# Nanobody variants against a Bacteroidota 3-hydroxyacyl-ACP dehydratase

The surface this nanobody covers on the Bacteroidota 3-hydroxyacyl-ACP dehydratase is mostly loop, with aromatic and proline rings to pack against and a neighbouring strand offering backbone hydrogen bonds. All structures and binding outcomes here are computed, and none is measured.

Target sequence: MLHDNLYKIDAFTNVDGKIEASLTIDAAHKIFEGHFPGQPVLPGVCMMQIFKELLEKANGQKLFMYQADSSKFLSMVDPHQTRRLNFVIDYTSTEGYIKANGILKSEDVTFLKLSNCSFKVEIN

Starting nanobody: EVQLVESGGGLVQPGRSLTLSCAASGFTSTVSIMGWYRQAPGKQRELVAAIEGEGTRYADSVKGRFTISRDNAKNSIYLQMNSLRPEDTALYYCAAVSDGKLKPYWGQGTQVTVSS

This is the structural model for those sequences.
């Protein structure tokens, strides 16, 4: 779980299947030692994990992503230059399944676009 | 076994061009970020360029002169180096980070020497 580790949620709304979240990235996180030494870059896999965690928060359940029609990594995040991010997510929920689209952006730049990502609810 | 193999280095005169190649093999998970680093004698290794999907990043010293690209079908990245300067002389390394790793994998490097 990356929440309260790699990033903080500064603002969060979930209304009619639309999530809007404002996030602050911990630029001092140890993950940036390897991504990339001397030049921090927020990895795309971390962006995907944040997407999943925001959906889990909105739905109160653990989720497993099993399909995505499109994931486009459009720009790199330097956490020292772009520490505040906005994630806009549209989703629909059917019993045990969630389908979602997502955009991770700042005011100036779009970093990630996700189309038709499918999740299963993990039931213990 | 993971391997990154660089090629394309050499000795060139200032103002000339070179293309570096890096072929990646042996990865069992997605390699999302790849890039080029360089290290000149007596200096620390520095990022030259990185690529993830369509996103690219360049060191300020190479912007406008160097272009990174990726061929997913060949699992390779390239560095087109134009308008080379003596200051570009260095050992150039390919780097890749796969999902779930905190450290990059490194190639052995290819030497670029820019001299009159």
């Amino acid at each position: 779980m990356l929440h309260d580790n790699l990033y903080k949620i500064d603002a969060f709304t979930n209304v009619d299947g639309k999530i809007e979240a404002s996030l602050t990235i911990d630029a001092a996180h140890k993950i940036f030692e390897g991504h990339f030494p001397g030049q921090p870059v927020l990895p795309g896999v971390c962006m995907m994990q944040i997407f999943k965690e925001l959906l889990e928060k909105a739905n109160g359940q653990k989720l497993f992503m099993y399909q995505a029609d499109s994931s486009k990594f459009l720009s790199m995040v330097d956490p020292h230059q772009t520490r505040r991010l906005n994630f806009v997510i549209d989703y629909t929920s059917t019993e045990g399944y969630i389908k979602a689209n997502g955009i991770l952006k700042s005011e100036d730049v779009t970093f990630l676009k996700l189309s038709n990502c499918s999740f299963k609810v993990e039931i213990n | 076994e993971v391997q990154l193999v660089e090629s394309g280095g050499g000795l060139v005169q200032p103002g000339r061009s070179l293309t570096l190649s890096c072929a990646a093999s042996g990865f069992t998970s997605t390699v999302s970020i790849m890039g080029w680093y360089r290290q000149a004698p007596g200096k620390q290794r520095e990022l030259v360029a990185a690529i993830e999907g369509e996103g690219t990043r360049y060191a300020d010293s190479v912007k406008g002169r160097f272009t990174i690209s990726r061929d997913n079908a060949k699992n390779s990245i390239y560095l087109q180096m134009n308008s080379l300067r003596p200051e570009d002389t260095a050992l150039y390394y390919c780097a890749a980070v796969s999902d779930g790793k905190l450290k990059p994998y490194w190639g052995q490097g290819t030497q670029v020497t820019v001299s009159s």

Numbering runs sequentially along each chain, without an antibody scheme. Binder I33, Y37, L47, A50 and V97 surround target F36, while the CDR2 backbone pairs with target F73. Each mutant alters the current lead, initially this nanobody.

## G to E at position 53, G to L at position 55

In CDR2, G53 grazes target F73 and G55 hydrogen-bonds to it, backbone to backbone. The mutant loses predicted affinity. It has no reliable pose, though either side chain could crowd the turn.

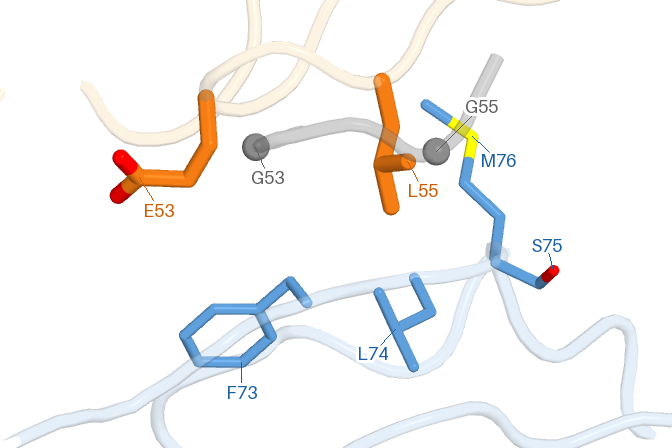
The changes at 53 and 55 near target F73 to M76, with old side chains gray, new ones orange and target residues blue. Only one of the repeated predictions is pictured each time, with dashes for its possible hydrogen bonds; the discussion ignores those that don't recur across predictions.

## G to Y at position 35, R to Y at position 57

G35 in CDR1 brushes target F36; R57 in CDR2 hydrogen-bonds to target Q39 and salt-bridges D78. If tested, this mutant should come out behind the current lead. Its placement is uncertain, and neither tyrosine can be singled out.

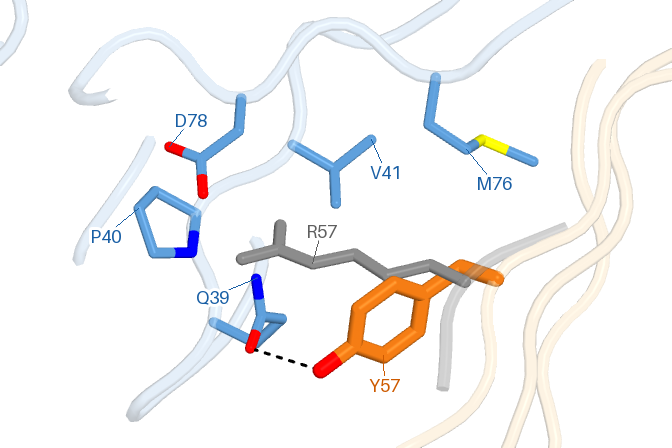
R to Y at position 57, near target Q39, M76 and D78.

## R to N at position 57

Here R57, the partner of target Q39 and D78, changes alone. In the model, the binder is about as sticky as before, and the lead keeps arginine. N57 retains the Q39 hydrogen bond without the salt bridge, suggesting that the charge pair adds little.

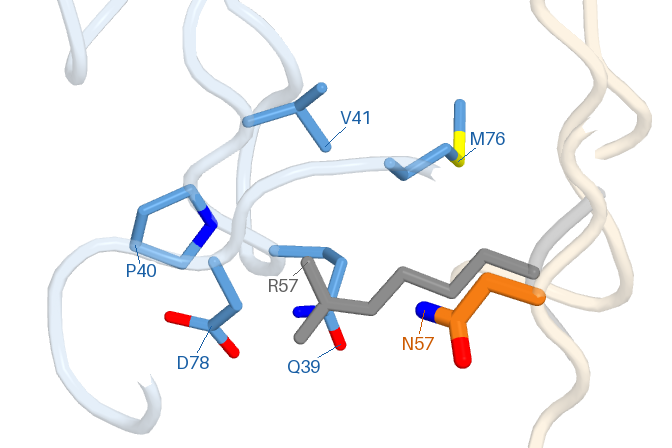
R to N at position 57, near target Q39, M76 and D78.

## E to Y at position 52, V to G at position 97

E52 in CDR2 hydrogen-bonds to the target G44 backbone and touches F73; V97 in CDR3 rests on target H35 and F36. This mutant looks like a worse binder in the prediction. No dependable pose emerges, but losing either the carboxylate or the valine's packing could hurt.

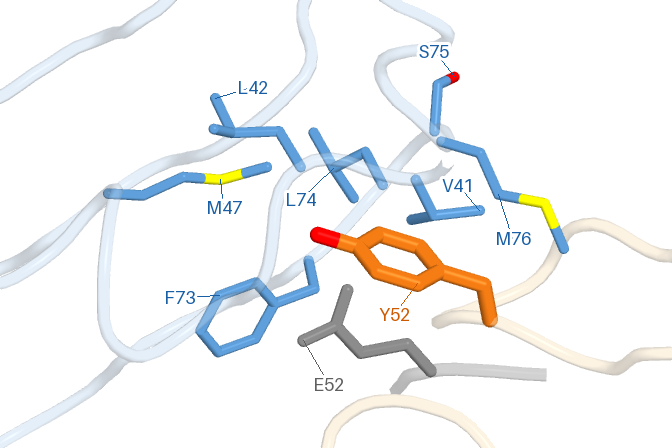
E to Y at position 52, near target V41, L42 and F73.

## G to R at position 35, V to L at position 97

Binder G35 and V97 both adjoin target F36, the glycine only loosely. Predicted binding goes down. The geometry is unresolved, so crowding around that ring is only a guess.

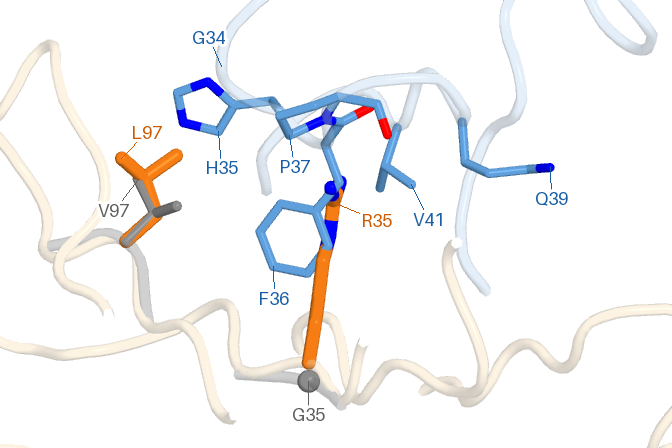
The changes at 35 and 97, overlaid on the lead's pose near target H35, F36 and P37.

## I to V at position 33

I33 in CDR1 lies against target F36 and P43. Against the current lead, the mutant is expected to bind more weakly. It cannot be placed reliably, but the missing methyl may leave a hydrophobic gap.

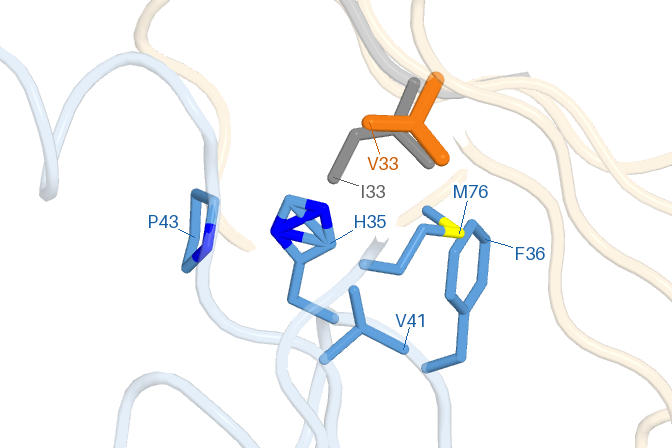
I to V at position 33, near target F36 and P43.

## G to S at position 100

G100 in CDR3 makes no persistent target contact. The serine mutant loses predicted affinity and lacks a settled pose. Contacts do not explain this; perhaps the loop needs glycine's backbone freedom.

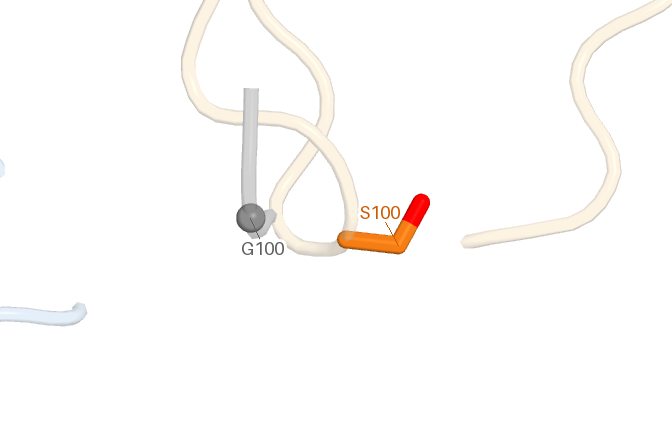
G to S at position 100, with no target residue close enough to draw.

## G to S at position 53

Binder G53 only skims target F73. The mutant should, by prediction, finish behind the lead. Its pose is uncertain, but as with the earlier glutamate, the turn may resist a side chain here.

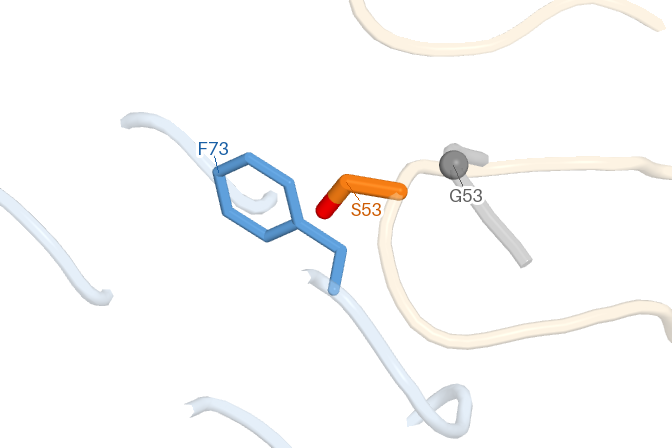
G to S at position 53, overlaid on the lead's pose beside target F73.

## G to A at position 55

Binder G55 meets target F73 through its backbone. Alanine makes the modelled binder stickier, and this mutant becomes the current lead.

A55 keeps the hydrogen bond and adds packing against target L74 and S75, so its methyl probably fills a small space. Binder L102 gains a backbone hydrogen bond with target G34, while binder R57 trades its bonds to target Q39 and D78 for contact with M76.

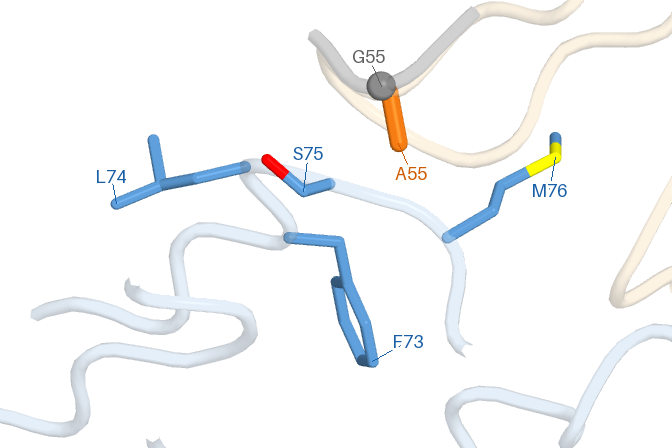
G to A at position 55, near target F73, L74 and S75.

## A to N at position 55

Binder A55 now sits against target F73, L74 and S75. The asparagine mutant looks like a far worse binder in the calculation. No clear pose results; the amide is plausibly too large or polar for the methyl's space.

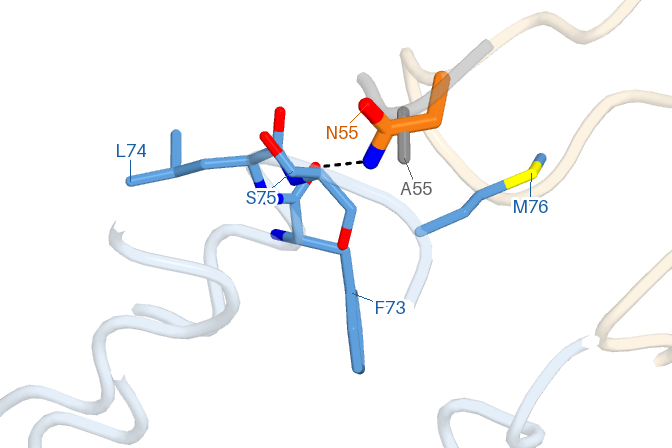
A to N at position 55, near target F73 to M76.

## R to N at position 57, alongside A55

In this lead, R57 touches target M76 and can hydrogen-bond to the P40 backbone. Predicted binding stays about level, and arginine remains. N57 again bonds to target Q39, apparently a fair exchange.

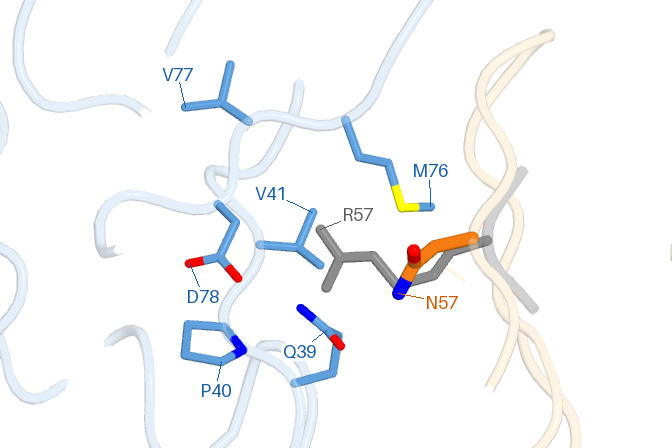
R to N at position 57, near target Q39, P40 and M76.

## V to F at position 97

Binder V97 contacts target H35 and F36. Compared with the lead, the mutant is predicted to bind more weakly.

F97 additionally reaches target G34, and binder R57 regains its salt bridge to target D78. However, binder L102 loses its bond to target G34, and binder P104 leaves target P37. The ring probably displaces the rest of CDR3, costing more than it adds.

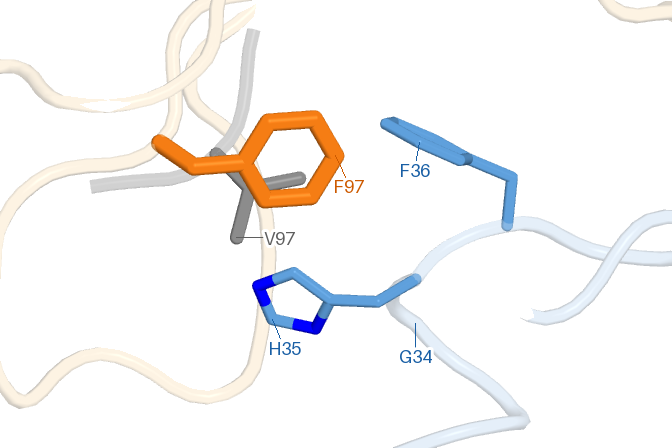
V to F at position 97, near target G34, H35 and F36.

## A to T at position 55, D to G at position 99

Binder A55 lies along target F73 to S75, and D99 in CDR3 touches target V45. The mutant loses much of its predicted affinity. Without a trustworthy pose, threonine's branched bulk and lost packing at 99 both remain possible causes.

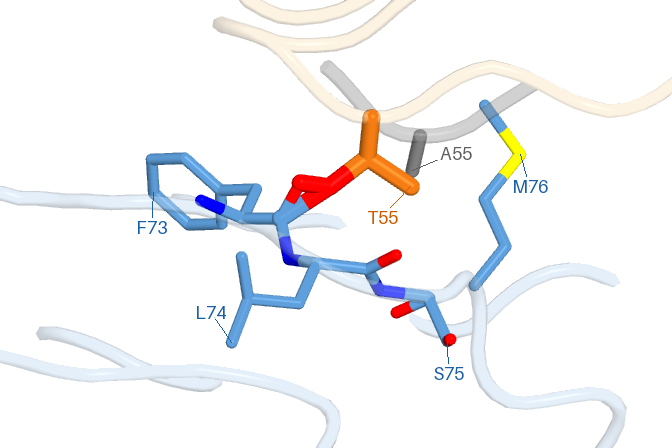
A to T at position 55, near target F73 to M76.

## I to Y at position 51

I51 in CDR2 scarcely reaches target M76. If tested, this mutant is expected to fall far behind the lead. Its placement is unclear, and so slight a contact explains little; tyrosine may disturb the nanobody's own packing beneath CDR2.

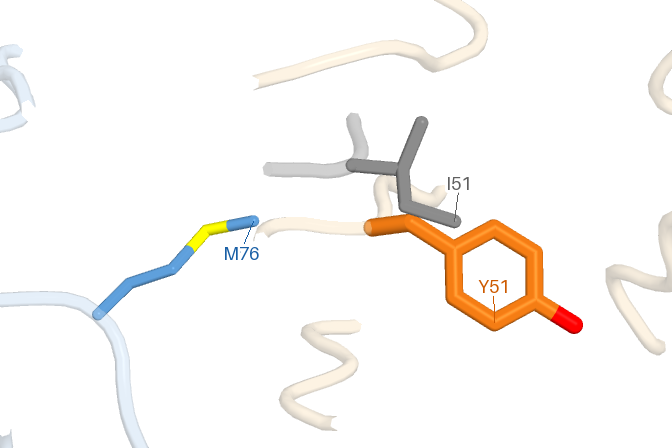
I to Y at position 51, near target M76.

## M to V at position 34, E to D at position 54

M34 in CDR1 grazes target F36, and E54 in CDR2 pairs its backbone with target F73. These changes leave the modelled binder far less sticky, with no secure pose. Neither old side chain contributes much direct contact, so altered loop shape is a plausible cause.

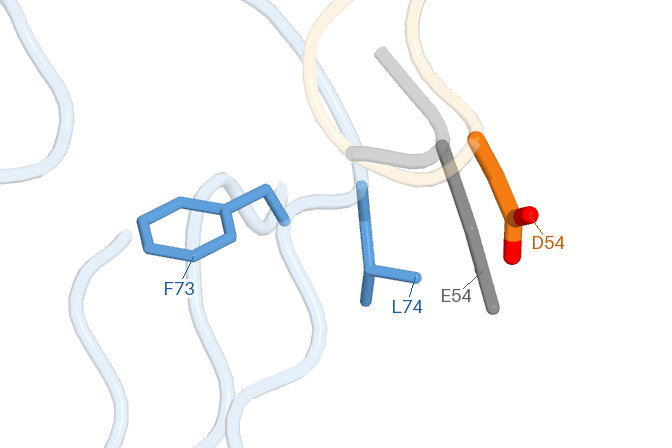
E to D at position 54, near target F73 and L74.

## D to N at position 99, L to N at position 102

In CDR3, D99 touches target V45, while L102 rests on target I31 and bonds to the G34 backbone. This mutant looks like a far better binder in the prediction and becomes the current lead.

N99 still touches target V45. N102 hydrogen-bonds to target H35 and the K30 and G34 backbones, and nestles against I31 and H35. Binder I33 and A95 pick up target H35 and F36, respectively. An amide suits exposed backbone carbonyls, but removing the charge at 99 may also help.

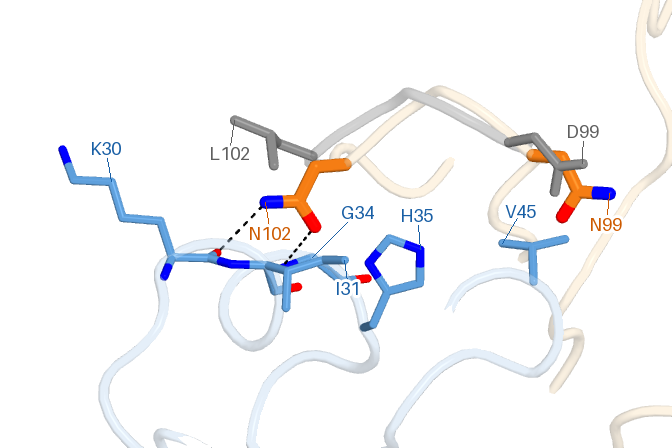
The changes at 99 and 102, near target K30, I31, G34, H35 and V45.

## N to E at position 102

Binder N102 engages target K30, I31, G34 and H35. With glutamate, computed binding drops sharply. Only the backbone bond to target G34 survives at this position, probably because a carboxylate cannot donate hydrogen bonds as the amide does.

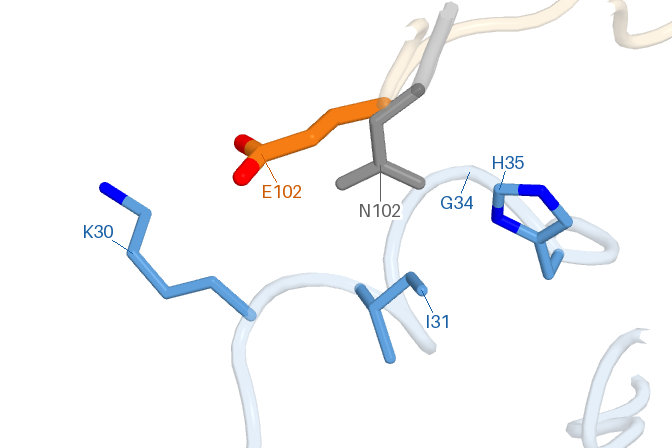
N to E at position 102, near target K30, I31, G34 and H35.

## S to G at position 32

S32 in CDR1 lightly brushes target H35. Against the lead, the mutant is predicted to bind more tightly, and the change is kept. G32 has no lasting target contact, but binder I33 now reaches target M76, so glycine may let its neighbour settle better.

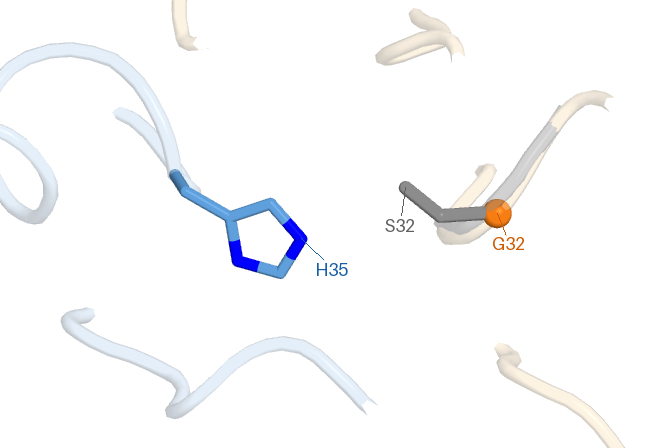
S to G at position 32, near target H35.

## The design with G32, A55, N99 and N102

The best design of the series carries these changes and is predicted to bind far better than the start, with a confidently modelled interface.

Final sequence: EVQLVESGGGLVQPGRSLTLSCAASGFTSTVGIMGWYRQAPGKQRELVAAIEGEATRYADSVKGRFTISRDNAKNSIYLQMNSLRPEDTALYYCAAVSNGKNKPYWGQGTQVTVSS

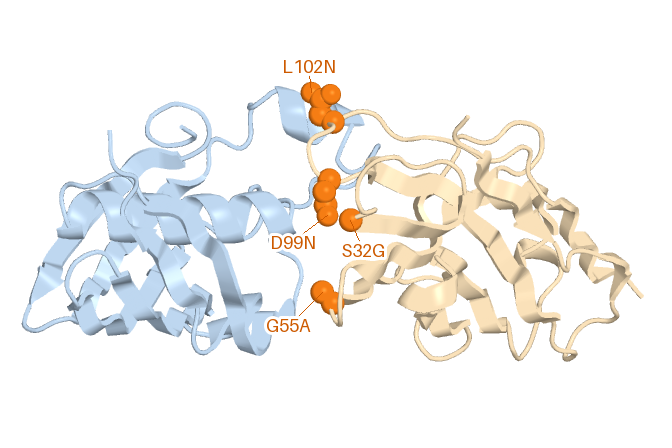
The final complex, with the target pale blue, the binder pale orange and side chains differing from the start as orange spheres.

## What this target wants

The predictions favor a hydrophobic cradle for target F36, built from binder I33, Y37, L47, A50, A95 and V97, with binder Y37, P104 and W106 against target P37. Fit appears to matter more than bulk: isoleucine beats valine at 33, yet valine beats phenylalanine at 97.

They also favor engaging the target's backbone, with binder E52 bonding to target G44, and binder E54 and A55 to target F73. Position 55 does best with a methyl. At 102 they favor a neutral amide, in the company of N99, although the final model retains only its packing on target I31, leaving its hydrogen bonds in doubt. Position 57 accepts arginine or asparagine.

In the binder's loops, the predictions prefer glycine at 32, 53 and 100. They argue against side chains larger than alanine at 55, tyrosine at 51 and glutamate at 102, and, on the weaker evidence of paired changes, against bulk at 35.